Substitutions in a minibinder against a rhodanese domain-containing protein

The target is a rhodanese domain-containing protein from Eubacteriales.

Target sequence: MKLLLKKYLIKYEDIKDEITVDVRTKEQYSENNVFKYNIPIMTKEEHDFLHRHLFWAEVIVIYGMIKNIKEITKDLIRVSHNKTKALIIGCSKGRLRSPTMWAYAKLIGINAKVLENGILGIKKY

Starting binder sequence: QEDEEEFIEFLMNNIDEFLEFIKYLISLLKKEIWKRIKKNGDDDDKQILIQILKFVSDIYFALLKAKKKKDKKSIKRFLEKLQEVLKELF

All structures and binding effects here are computed, and none has been tested experimentally.

The first candidate changes the binder's Phe21 to Tyr and Tyr24 to Ile, and the predicted effect on binding is strongly unfavorable. In the starting design, Phe21 sits against the target's Ile62, Met65, Ile66 and Ile69, while Tyr24, also on helix 1, hydrogen bonds to target Tyr104. The variant has no reliable placement. Burying a hydroxyl in that greasy patch could be costly, but the two effects cannot be separated. The starting design remains the incumbent, the best so far.

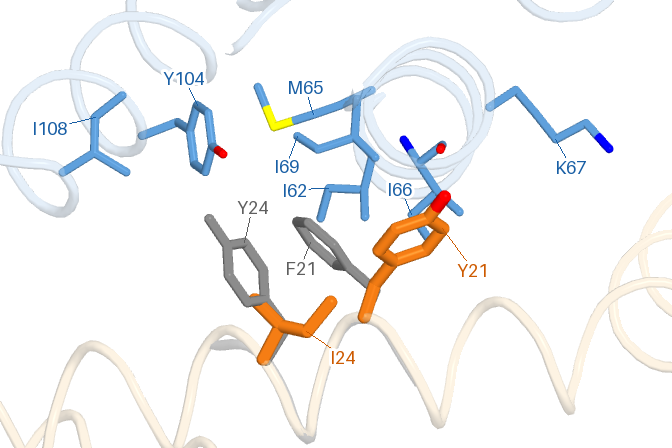
Phe21 to Tyr and Tyr24 to Ile, laid onto the earlier pose near target Ile62, Met65, Ile66, Ile69 and Tyr104, with old side chains gray, new ones orange and target residues blue. In every panel, a dashed line is a polar contact in that particular model; the text counts only contacts that most of the models share.

The variant with Glu2 to Arg and Leu25 to Glu is expected to bind far less avidly than the incumbent. Binder Glu2 has no steady contact and Leu25 only grazes target Leu107, yet the model can no longer dock the binder convincingly. A carboxylate beside that leucine is a plausible but unproven cause.

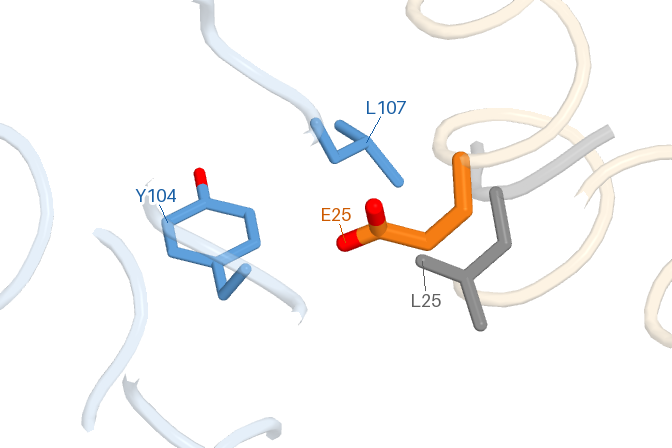
Leu25 to Glu, with target Tyr104 and Leu107.

After Glu2 to Ile and Phe7 to Trp, predicted binding is much worse than the incumbent's. Binder Phe7 nestles among the target's Phe49, His53, Trp56, Val59 and Ile60, where an indole may be too bulky. Again no trustworthy pose emerges, and since Glu2 also changes in the previous candidate, it cannot be cleared of blame.

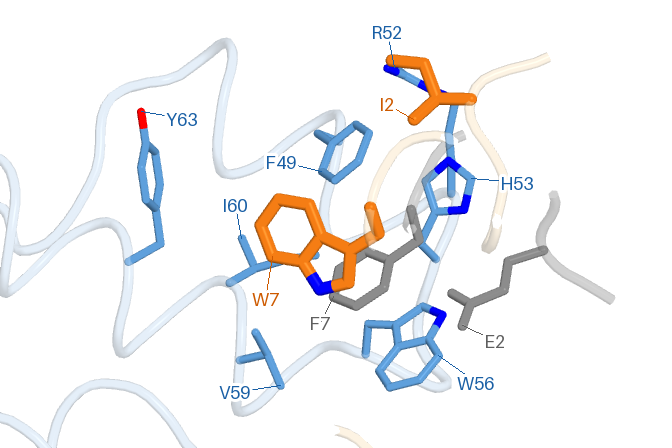
Phe7 to Trp and Glu2 to Ile, with target Phe49, Arg52, His53, Trp56, Val59 and Ile60.

Introduced into helix 3, Lys76 to Leu is a predicted improvement for binding. Neither side chain touches the target consistently here, so the contacts do not explain the gain. Leucine may help the binder's own packing. This becomes the incumbent.

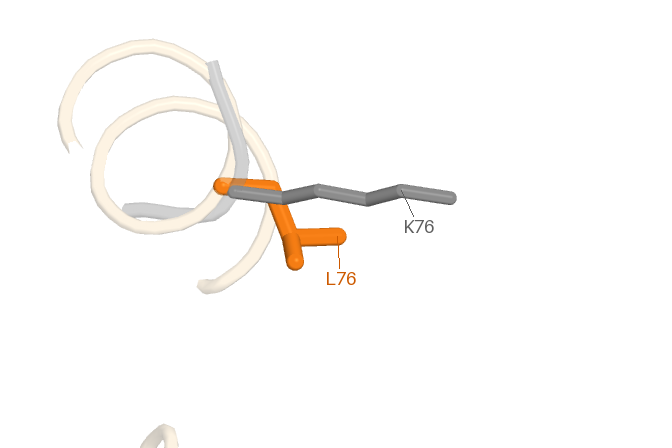
Lys76 to Leu, with no target residue near enough to draw.

Once Glu6 to Gln and Tyr24 to Trp are made, the modeled interaction is undermined. Binder Glu6 hydrogen bonds to target His53, whereas Gln6 finds no steady partner. Trp24 lies against the target's Met65, Tyr104 and Leu107 but lacks the tyrosine's hydrogen bond. The pose shifts, and binder Phe7 and Phe21 lose some packing, so the larger ring may be displacing helix 1. Neither substitution is kept.

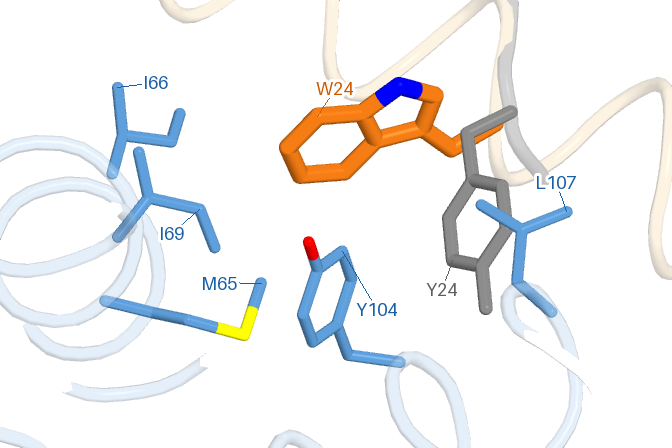
Tyr24 to Trp, with the old binder laid onto the new pose, near target Met65, Tyr104 and Leu107.

With Glu32 to Arg and Gln83 to Lys, the model suggests binding would be improved. On helix 1, Glu32 only brushes target Lys106, while Arg32 rests on target Leu107. On helix 3, Lys83 keeps the glutamine's hydrogen bond to the backbone of target Phe55 but gives up packing on Trp56. Positive charge may suit position 83 because target Glu58 is close, though either substitution could be responsible. Both join the incumbent.

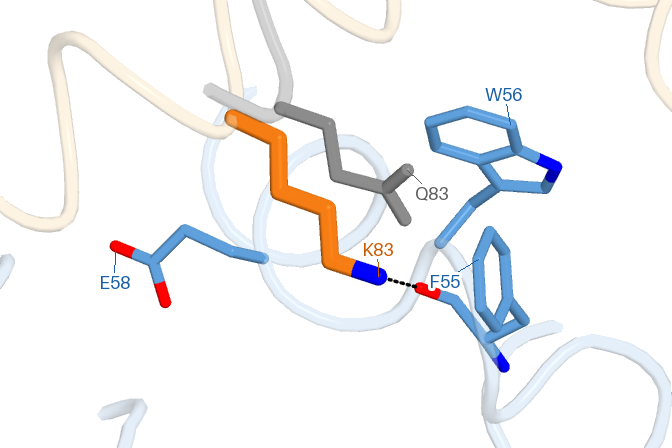
Gln83 to Lys, with target Phe55, Trp56 and Glu58.

For Lys83 to Arg with Phe90 to Arg, the computed effect on binding is unfavorable. Arg83 retains the backbone hydrogen bond and adds packing on target Phe55 and Trp56. At the binder's tail, Phe90 lies against the target's Pro99, Trp102 and Ala103, but Arg90 leaves them to touch Leu96 and form a salt bridge with Glu58. The new ion pair probably does not repay the lost aromatic packing. The incumbent stays.

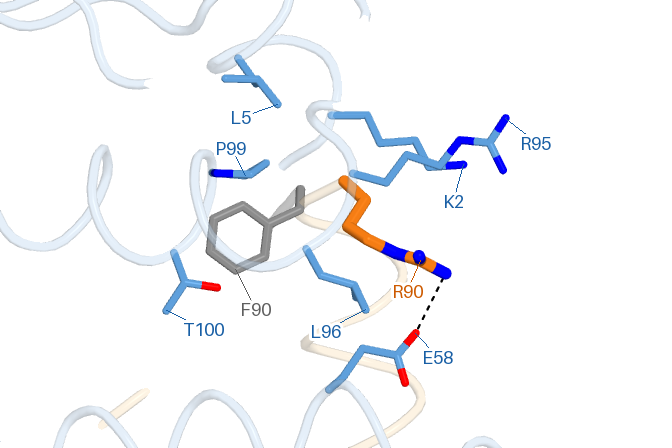
Phe90 to Arg, with target Glu58, Leu96, Pro99 and Thr100.

The candidate carrying Glu17 to Gln and Phe18 to Leu is predicted to bind far less avidly than the incumbent. Binder Glu17 makes only glancing contact with target Ile66 and Lys67, and Gln17 makes nothing steady. Phe18 spans the target's Val59, Ile62, Tyr63 and Ile66, while Leu18 hardly reaches even Ile66. Underfilling this hydrophobic surface looks like the main cost.

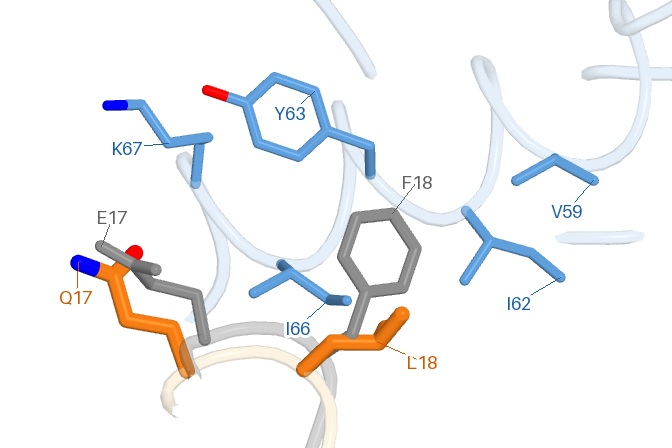
Phe18 to Leu and Glu17 to Gln, with target Val59, Ile62, Tyr63, Ile66 and Lys67.

Modeled binding after Phe7 to Met and Leu86 to Phe is better than the incumbent's. Met7 still meets the target's His53, Trp56 and Ile60, though here it misses Phe49 and Val59. On helix 3, Phe86 stays against target Glu58 and trades Ile62 for Leu96. Binder Asp45, on helix 2, also gains a salt bridge to target Lys7, while binder Glu6 loses one to Arg52. A flexible side chain at one end and a larger one at the other may seat the binder better. The pair is carried forward.

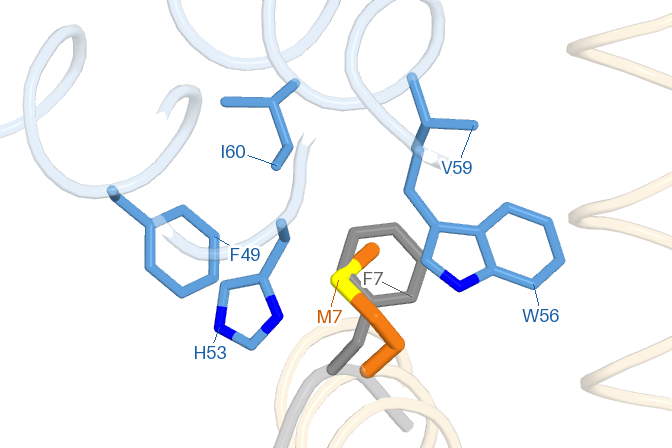
Phe7 to Met, with target Phe49, His53, Trp56, Val59 and Ile60.

In this binder, Phe10 to Tyr with Phe18 to Leu is a large predicted setback. Tyr10 touches the same target residues as Phe10, namely Phe49 and Tyr63. Leu18 holds on to target Tyr63 but loses Val59 and Ile66, and neighboring binder Phe21 loses target Ile62. Shrinking position 18 is again the suspect, although the new hydroxyl may contribute.

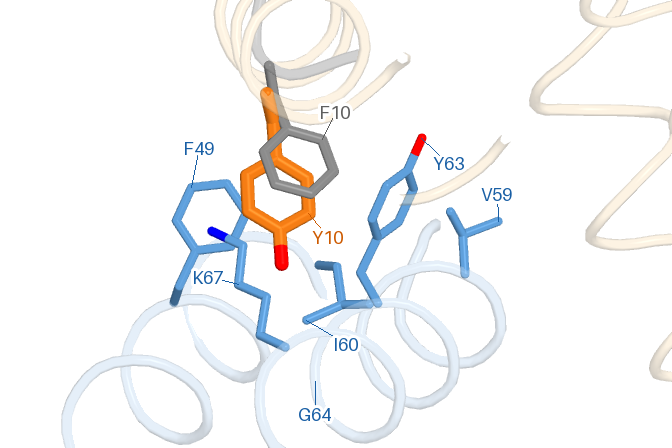
Phe10 to Tyr, with target Phe49, Val59, Ile60 and Tyr63.

Once Tyr24 to Lys and Leu79 to Met are made, the predicted interaction is preserved at about the incumbent's level. Lys24 gives up both the packing and the hydrogen bond with target Tyr104. Met79, on helix 3, covers target Trp56 and Val59 just as leucine does. Tyr24 thus appears dispensable unless the methionine compensates, which points toward Phe21 to Tyr as the trouble in the first candidate. The incumbent is unchanged.

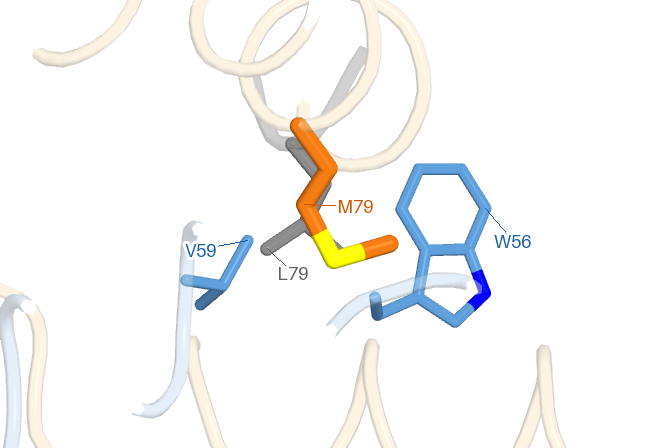
Leu79 to Met, with target Trp56 and Val59.

With Leu28 to Lys and Ile52 to Leu, binding is expected to be improved. Lys28 keeps the leucine's contact with target Leu107 but drops Ile108, and Leu52 rests on target Leu4 as isoleucine does. Elsewhere, binder Leu25 settles onto target Tyr104 and Leu107, and binder Asp44 forms a salt bridge with target Lys7. The gain may come from this reseating, since neither substituted residue adds a partner. Both enter the incumbent.

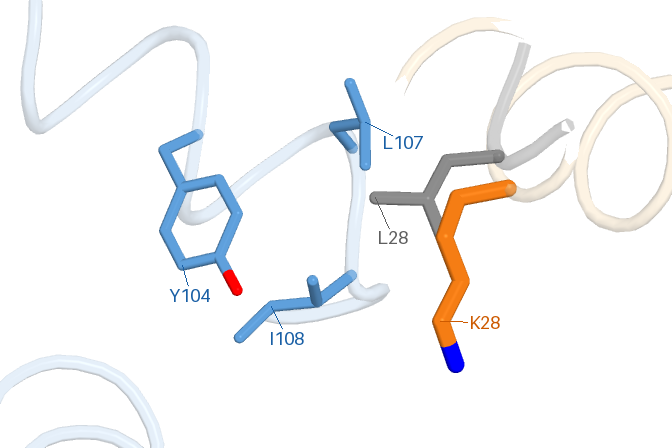
Leu28 to Lys, with target Tyr104, Leu107 and Ile108.

Glu80 to Tyr has essentially no predicted effect on binding. The glutamate on helix 3 has no steady contact, whereas the tyrosine lies on target Phe55 and Trp56. Binder Leu79 loses Phe55 at the same time, so the ring may merely redistribute the packing. It is not adopted.

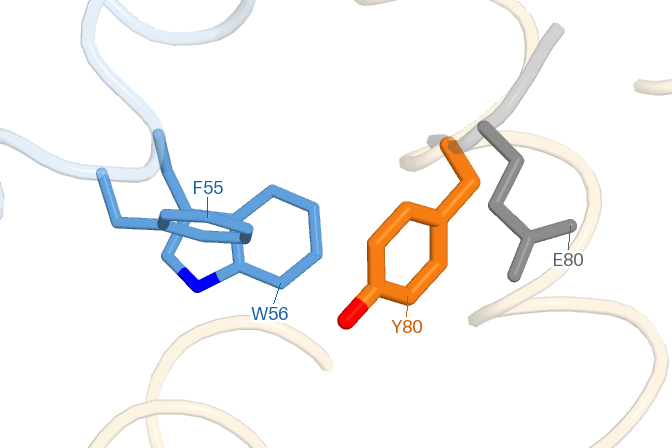
Glu80 to Tyr, with target Phe55 and Trp56.

The Asp44 to Asn variant is expected to bind less avidly than the incumbent. Binder Asp44 forms a salt bridge with target Lys7, and Asn44 replaces it with hydrogen bonds to target Lys7 and Tyr8. This lone substitution keeps nearly the same shape, so the negative charge is probably what matters. The aspartate stays.

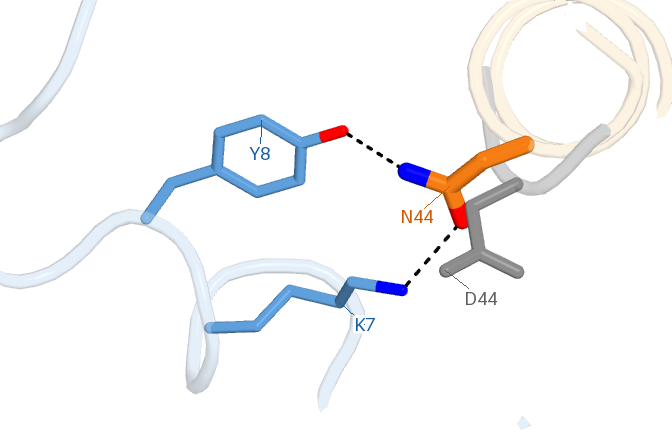
Asp44 to Asn, with target Lys7 and Tyr8.

After Phe18 to Leu and Leu82 to Pro, computed binding is worse than the incumbent's. Leu18 reaches target Tyr63 and Ile66 but not Val59 or Ile62. Binder Leu82 lies on target Glu58, Val59 and Ile62, while Pro82 has no steady contact and may distort helix 3. Both substitutions uncover the same hydrophobic patch, so they may share the cost.

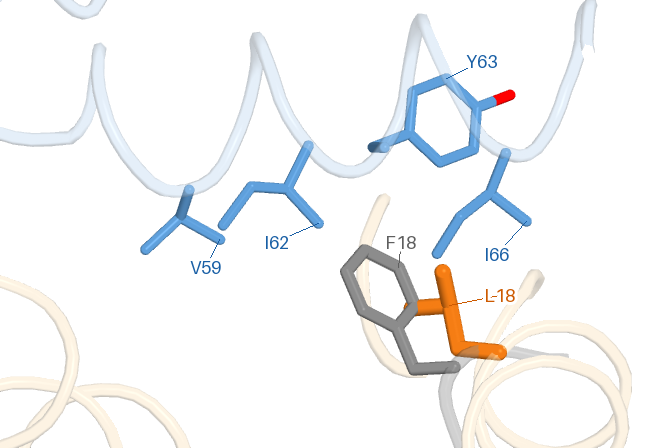
Phe18 to Leu, with target Val59, Ile62, Tyr63 and Ile66.

Introduced together, Ile48 to Phe and Leu82 to Val are a neutral change for predicted binding. On helix 2, Ile48 touches target Leu4 and Tyr8, while Phe48 keeps Leu4 and exchanges Tyr8 for Trp102 and Lys106. Val82 retains target Glu58 and Val59 but falls short of Ile62. Gains and losses may cancel, or each may matter little. The incumbent stands.

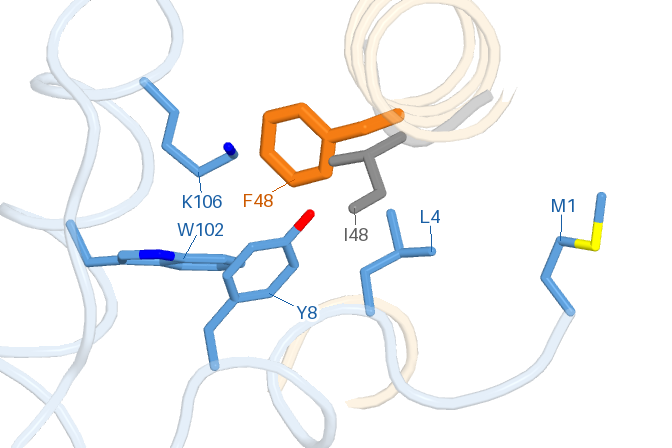
Ile48 to Phe, with target Leu4, Tyr8, Trp102 and Lys106.

Once Leu82 to Val is made alone, the modeled interaction is about as strong as the incumbent's. Valine again keeps target Glu58 and Val59 and misses Ile62, while binder Phe78 picks up Val59. A smaller hydrophobic residue seems sufficient here, which suggests that Ile48 to Phe is also roughly neutral. Leucine is retained.

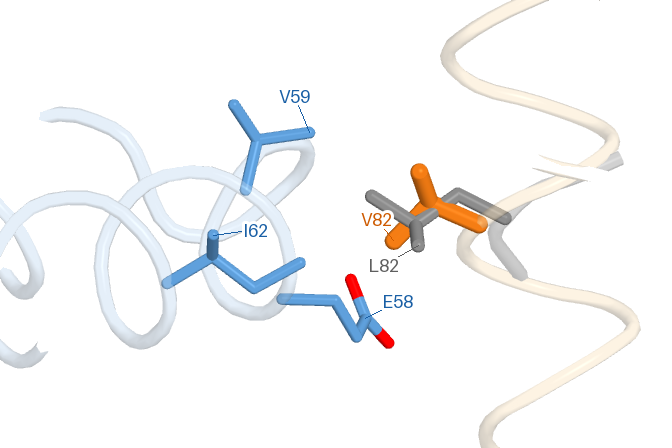
Leu82 to Val, with target Glu58, Val59 and Ile62.

The best design overall combines Phe7 to Met, Leu28 to Lys, Glu32 to Arg, Ile52 to Leu, Lys76 to Leu, Gln83 to Lys and Leu86 to Phe. It is predicted to bind far better than the starting design, with a confidently modeled interface. In that model, Leu76 does reach target Trp56, and Lys83 forms a salt bridge with target Glu58.

Final binder sequence: QEDEEEMIEFLMNNIDEFLEFIKYLISKLKKRIWKRIKKNGDDDDKQILIQLLKFVSDIYFALLKAKKKKDKKSILRFLEKLKEVFKELF

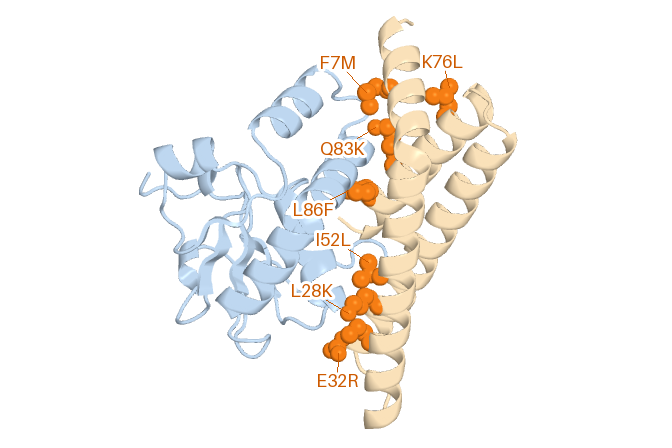
The final complex, with the target pale blue, the binder pale orange and side chains that differ from the start as orange spheres.

The predictions favor close hydrophobic coverage of the target helix running from Val59 to Ile69, chiefly by binder Phe10, Phe18 and Phe21. Every candidate with leucine at position 18 fares worse, although that substitution never appears alone. Around target Trp56, the models favor binder Met7 and Leu76, with leucine or methionine at 79. Leucine or valine serves at 82, and phenylalanines at 86 and 90 cover the region around target Leu96, Pro99 and Trp102. Binder Leu25 and Leu29 cover target Leu107, and Ile48 and Leu52 cover target Leu4.

At the edges, the predictions favor a negative charge at binder position 44 facing target Lys7, and lysine at 83 near target Glu58. Lys28 and Arg32 also belong to the best design, though neither is tested alone. Extra aromatic bulk at 48 or 80 brings no predicted benefit, and Asn44 is disfavored on its own. On the weaker evidence of paired substitutions, the models also argue against tryptophan at 7 or 24, tyrosine at 10 or 21, glutamate at 25, proline at 82 and arginine at 90.